The target is holo-[acyl-carrier-protein] synthase from Pleomorphochaeta sp.

Target sequence: MNKIGVDIVNIERISKLNDYAIKRLFNKVEVDKANSITNEKSRVEFLAGRFAAKEALAKALGVGFTKLIPSEIVITNLDSGQPEIKIEGKTLDAYPNLEMQVSISHDYPCAVAVVLVEDLNGKS

Starting minibinder sequence: QSERDKEIAEAIDELAEELLGGNERLKKKLKKQIEKMVENLDEKERKVFLKIIKKIVEEIKKKHKQ

Co-folded model of the target and the binder:
Amino acid sequence: MNKIGVDIVNIERISKLNDYAIKRLFNKVEVDKANSITNEKSRVEFLAGRFAAKEALAKALGVGFTKLIPSEIVITNLDSGQPEIKIEGKTLDAYPNLEMQVSISHDYPCAVAVVLVEDLNGKS
Amino acid sequence: QSERDKEIAEAIDELAEELLGGNERLKKKLKKQIEKMVENLDEKERKVFLKIIKKIVEEIKKKHKQ
């Protein structure tokens, strides 16, 4: 069954997060990538896009972050630059058969993500 | 009716068509979510949102070109 979510995030909201919040909301892969971005504005925009994608996934599934662990939702980029979204850990145990597509873009002060979800648990 | 609201509606329609094609149920769901979001945006945020949606539409179109 196909599901869709869309979310908009104010980039300044991300700039206000402390280290504890960053570690709670983002995967280590995402944090390491963010730390490699020297320009602070670009780094915050990068994280805002990832956060918007996680919220869009939650909207698509109709759940909150009590059922999805945000740091187990991992957004990376393919060689083409195209974003890819995957889940791991306990979140994957709860949702083992999702196929997901994501689009992310930003323009200060906003980031927007759209997530399309297909649940392949024999219902496709 | 404002010109920006019309531009936003057109961009949403294009996004829904490019992303969801023949799935009318998901198009309606996407449009509803975006309409609720836009209601809570100020004018500057609406301008930026329109630019972002247009970028996403263009990225999806590139993906469809192979």

All structures and outcomes here are computed by a structural model and have not been verified by experiment.

## Step 1: K55R

What happens when K55, in the binder's third helix, becomes arginine?

Prediction: Binding is essentially unchanged, and the starting design remains the parent. Arginine keeps lysine's hydrogen bond to the backbone of target H106, adding another to target S105 and a salt bridge with target D107. The cost of pulling these polar groups from water may cancel the benefit.

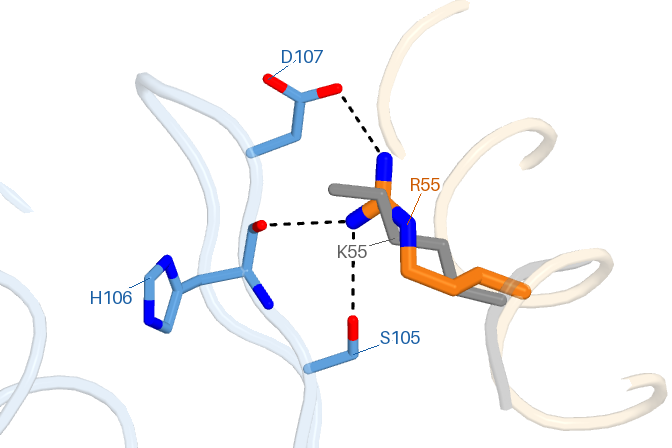
K55R beside target S105, H106 and D107, with the old side chain gray, the new one orange and target residues blue. Here and below, any dashes link polar atoms that lie close in one sampled model; the text counts only contacts that most of the models share.

## Step 2: I56L

Can leucine stand in for its isomer one position along?

Prediction: I56L weakens binding in the model and is dropped. Isoleucine rests against target S105 and V112, whereas leucine shifts toward S103, I104 and S105. Leaving the hydrophobic V112 probably costs more than is recovered elsewhere, including a new salt bridge from binder K55 to target D107.

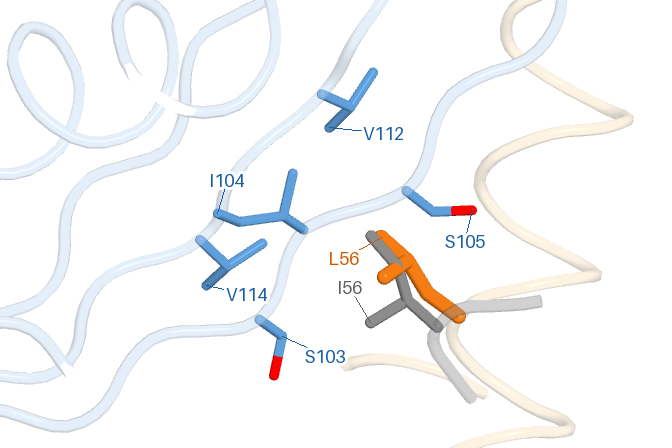
I56L with target S103, I104, S105 and V112.

## Step 3: L41V

What does a shorter side chain do in the loop before helix 3?

Prediction: L41V is a predicted loss, so leucine stays. Both residues touch target I8, and binder E45 even gains a hydrogen bond to target N10. The contacts leave the loss unexplained, though valine may cover I8 less fully.

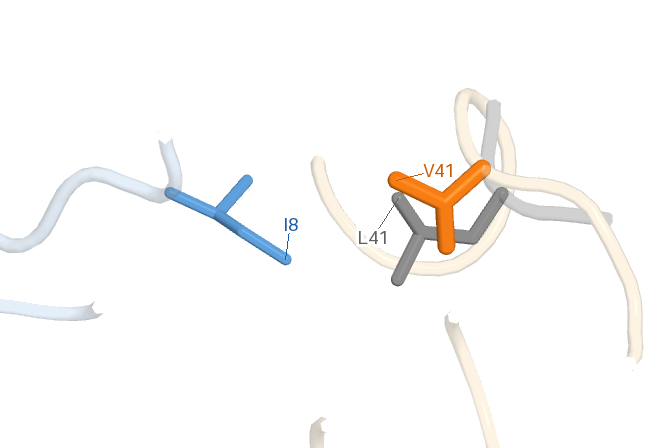
L41V next to target I8.

## Step 4: K51N/I52L

How does helix 3 respond to these neighboring mutations?

Prediction: The variant is predicted to bind more weakly and is set aside. N51 gives up lysine's marginal contact with target D107. L52 keeps isoleucine's partners, target S105, H106, D107, C110 and V112, and adds A111, but binder K55 loses its hydrogen bond to target H106. Either mutation could be responsible.

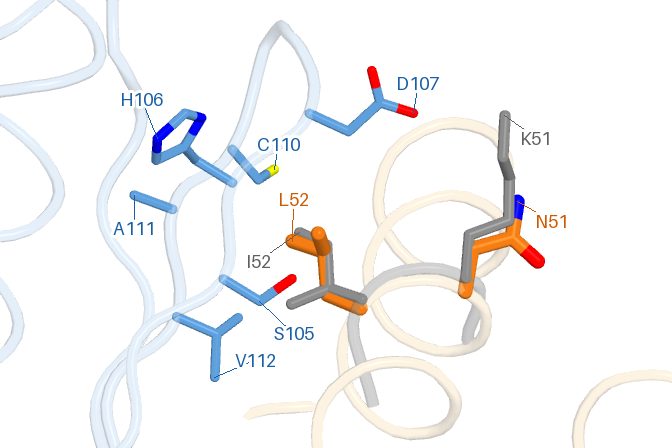
K51N/I52L with target S105 to D107 and C110 to V112.

## Step 5: L20M/I56H

What if methionine enters helix 1 while histidine enters helix 3?

Prediction: This is a large predicted loss, and the parent stands. L20 touched target I4, and I56 touched target S105 and V112; the variant cannot be placed reliably, so its contacts are unknown. A polar ring may suit V112 poorly, but L20M could also contribute.

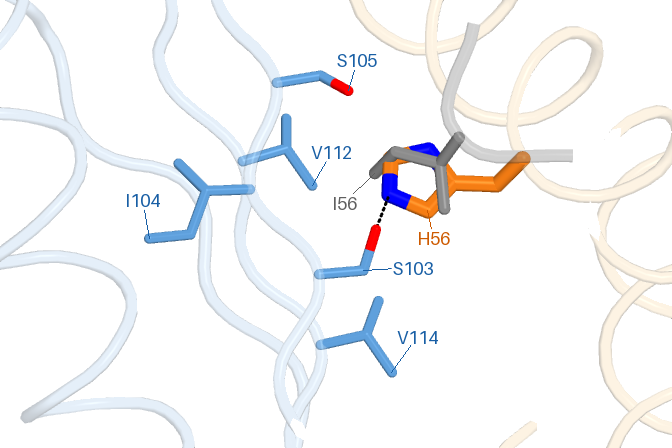
I56H with target S103, I104, S105 and V112.

## Step 6: K63R

Does lysine versus arginine matter near the end of helix 3?

Prediction: K63R is predicted to strengthen binding and becomes the parent. Arginine retains the contact with target Q82 and adds a hydrogen bond to the backbone of target V102, although binder L20 eases away from target I4. The longer reach of the guanidinium group probably lets it satisfy a backbone carbonyl that lysine misses.

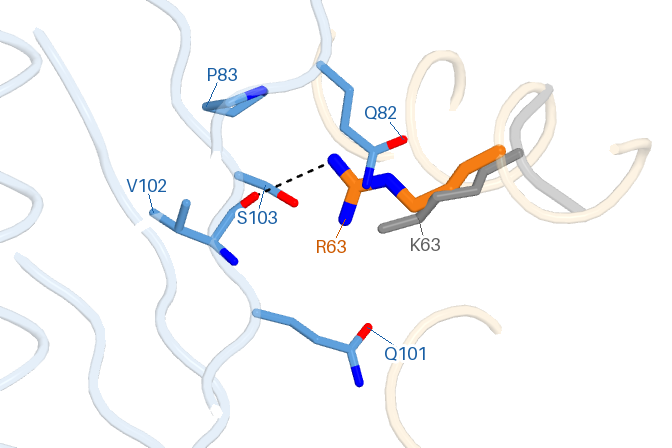
K63R near target Q82, V102 and S103.

## Step 7: L19E/I56L

What comes of pairing I56L with a negative charge in helix 1?

Prediction: The pair is predicted to be severely damaging and is discarded. L56 again trades target V112 for S103 and I104. L19 lay at the fringe of hydrophobic target I4, V114 and L116, while E19 only grazes target S103. The loss exceeds that of I56L in the earlier parent, suggesting that glutamate adds a penalty.

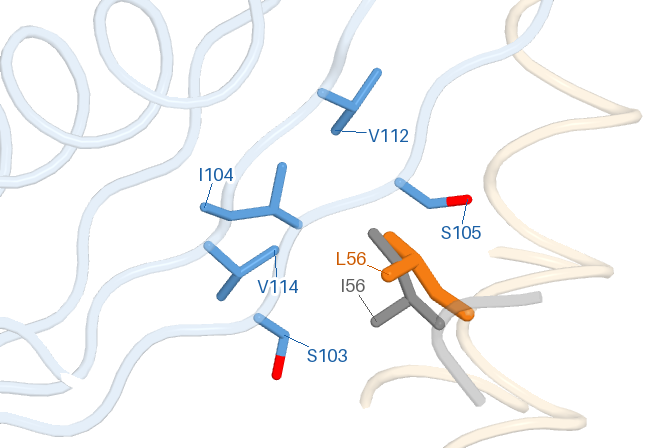
The I56L mutation of this pair, with target S103, I104, S105 and V112.

## Step 8: L30I/R63E

How does an isomer swap in helix 2 fare alongside a charge reversal at 63?

Prediction: Binding is predicted to weaken sharply, so neither is kept. I30 holds target I4 but loses leucine's contact with V6. E63 scarcely reaches target Q82 and loses the bond to V102, as expected of a carboxylate, which cannot donate to a carbonyl. Binder I56 also leaves target V112. The mutations' shares cannot be separated.

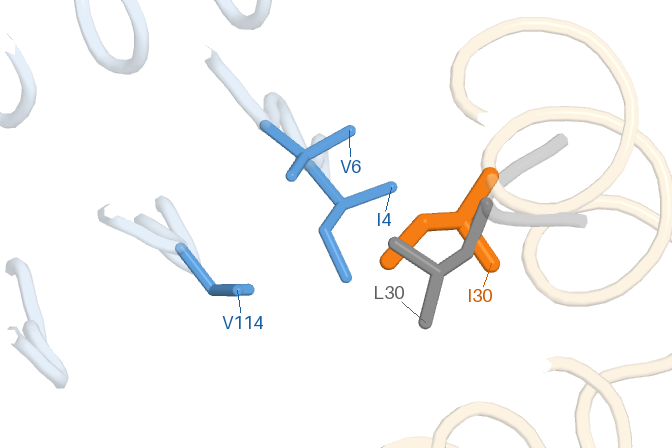
L30I with target I4, V6 and V114.

## Step 9: L26I/Q33M

What follows from these two mutations along helix 2?

Prediction: A large loss is predicted, leaving the parent in place. I26 keeps target N2 and I4 but loses K3. Q33 hydrogen-bonded to the backbone of target I4 and V6; methionine lies against G5 and V6 without those bonds. Leaving that strand's backbone unsatisfied is a plausible cause, though Q33M is not tested alone.

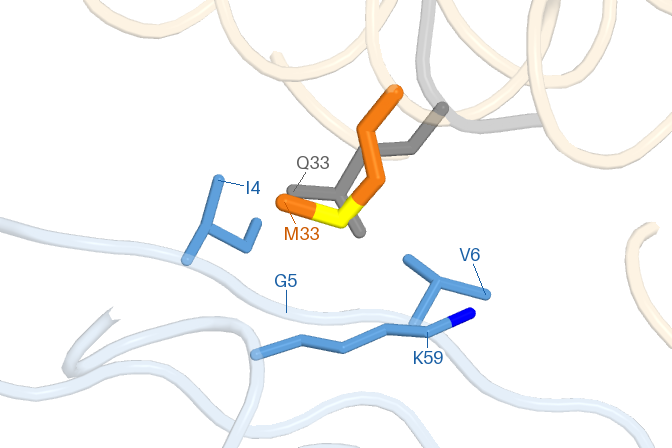
Q33M beside target I4, G5 and V6.

## Step 10: M37I/V57I

What does isoleucine do at both 37, in helix 2, and 57, in helix 3?

Prediction: The pair is predicted to be advantageous and becomes the parent. I37 meets the same target residues as methionine, V6, D7 and I8, and position 57 has no lasting target contact before or after. The contacts do not explain the gain; a less flexible side chain at 37 or better packing within the binder might.

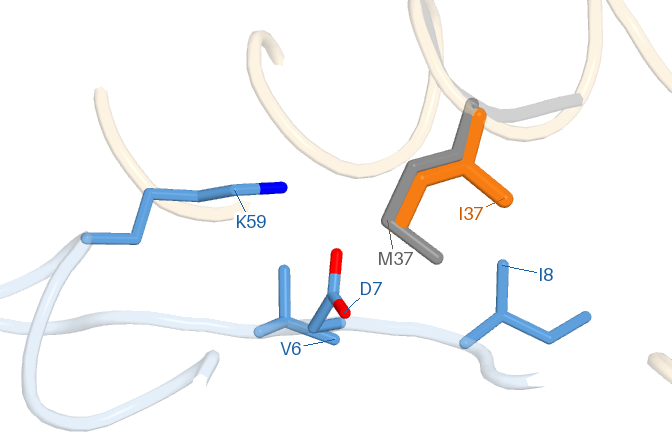
M37I against target V6, D7 and I8.

## Step 11: L19M/I60A

What happens when these two residues at the interface's rim change together?

Prediction: The result is a predicted loss, and both are dropped. M19 settles against target V114, which leucine only skimmed, while A60 loses isoleucine's faint contact with target S103. Binder R63 also loses its bond to target V102, which may outweigh the new contacts, among them a salt bridge from binder K51 to target D107.

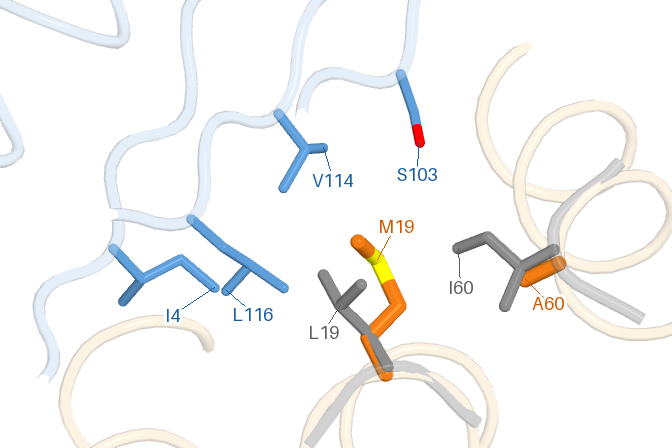
L19M/I60A with target I4, S103, V114 and L116.

## Step 12: E59W

How does a large aromatic ring fare at position 59 of helix 3?

Prediction: E59W is predicted to bind far more weakly and is not retained. Glutamate lightly brushed target Q82, P83, S103 and I104. Tryptophan presses against Q82 and P83, and binder R63 loses its bond to target V102. The ring may crowd the site that arginine uses.

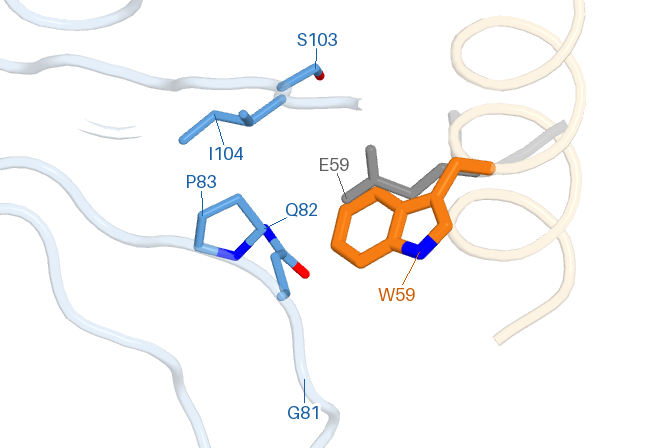
E59W near target Q82, P83, S103 and I104.

## Step 13: K51R

What about arginine at position 51 of helix 3?

Prediction: K51R is predicted to be tolerated, with no clear gain, so lysine stays. A glancing contact with target D107 becomes a salt bridge. As in step 1, pairing with this aspartate seems to be worth little.

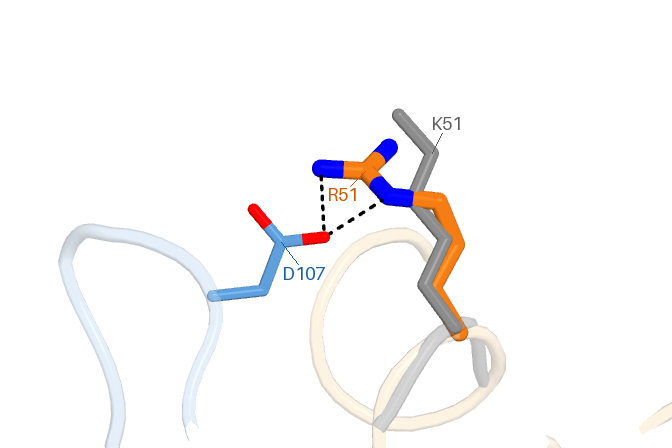
K51R with target D107.

## Step 14: I52S

How does a small polar residue behave at 52, in the middle of helix 3?

Prediction: I52S is a large predicted loss and is discarded. Isoleucine spanned target S105, H106, D107, C110 and V112; serine reaches only V112, and binder K55 loses its bond to target H106. A new salt bridge from binder K51 to target D107 does not compensate. This single mutation suggests that the site needs a well-fitting hydrophobic side chain.

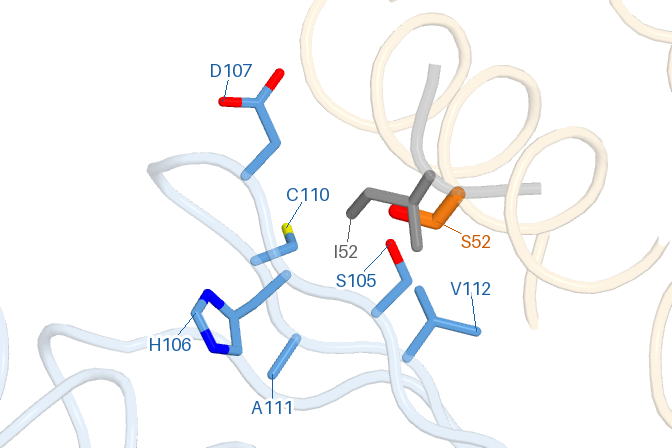
I52S among target S105, H106, D107, C110 and V112.

## Step 15: E45K/I60T

What do a charge reversal and a threonine do at opposite ends of helix 3?

Prediction: They are predicted to weaken binding, and the parent stands. K45 contacts target C110, where glutamate grazed target N10, and T60 remains marginal at target S103. Meanwhile binder I56 loses target V112, and binder R63 its bond to target V102. These indirect changes may explain the loss.

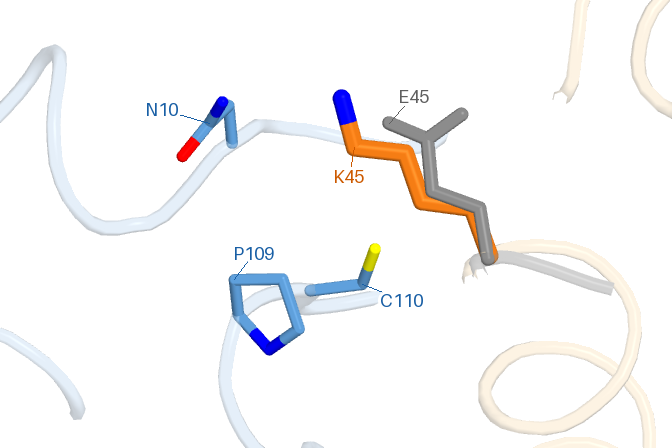
E45K with target N10, P109 and C110.

## Step 16: L20F/I52A

Can a larger residue in helix 1 be combined with a smaller one in helix 3?

Prediction: The combination is predicted to be highly damaging and is dropped. L20 only skirted target I4 and L116, while I52 covered the patch around target C110 and V112. The model finds no dependable placement for the variant. Lost bulk at 52 would agree with step 14, but L20F may contribute.

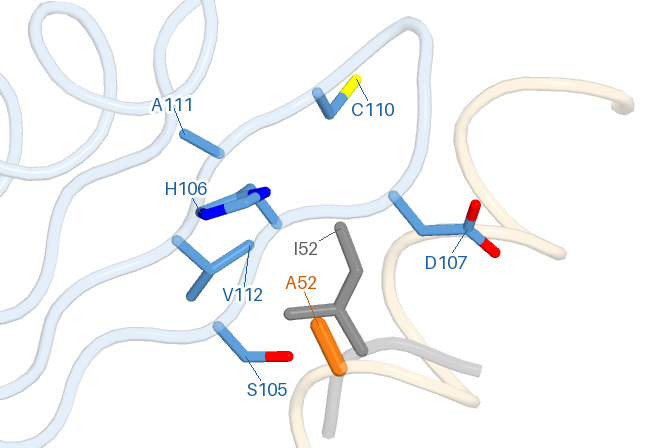
I52A with target S105 to D107 and C110 to V112.

## Step 17: E35N

What is the effect of removing a charge at position 35 of helix 2?

Prediction: E35N is predicted to be neutral, and the parent is retained. Neither side chain makes a persistent target contact, which fits the lack of effect.

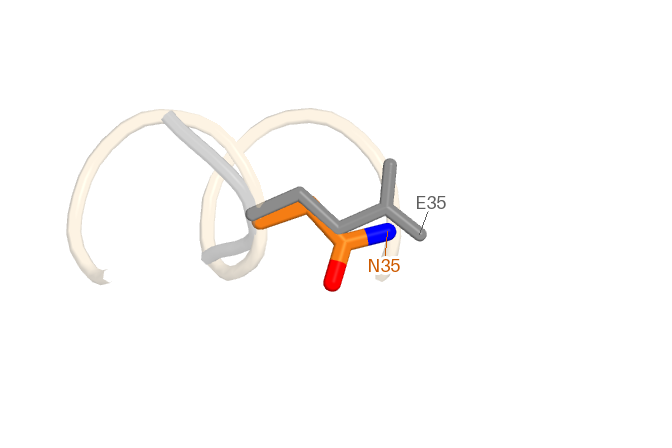
E35N, with no target residue close enough to draw.

## What this target wants

The best design carries M37I/V57I/K63R and is predicted to bind much more tightly than the start, with a confidently modelled interface.

Final sequence: QSERDKEIAEAIDELAEELLGGNERLKKKLKKQIEKIVENLDEKERKVFLKIIKKIIEEIKKRHKQ

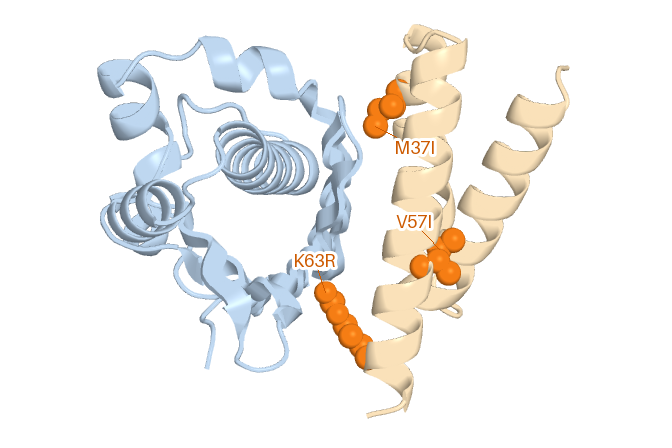
The final complex, with the target pale blue, the binder pale orange and side chains that differ from the start as orange spheres.

The predictions favor aliphatic side chains laid over the target's strands. Binder L26, L30, I34, I37 and L41 follow the strand from target N2 to I8, while binder V48, F49, I52 and I56 cover the region from target S105 to V112. Shape matters: isoleucine is preferred to serine at 52 and to leucine at 56, and leucine to valine at 41. The benefit of I37 is seen only together with I57.

Around this core, the model favors hydrogen bonds to the target's backbone: binder R25 to N2, Q33 to I4 and V6, K55 to H106, and R63 to V102. Arginine at 63, which also bonds to target S103 in the final model, gives the only gain traced to a single mutation.

The predictions argue against shrinking binder position 52, placing tryptophan at 59, or making changes that pull I56 or R63 from their partners. Extra salt bridges to target D107 offer no clear predicted benefit.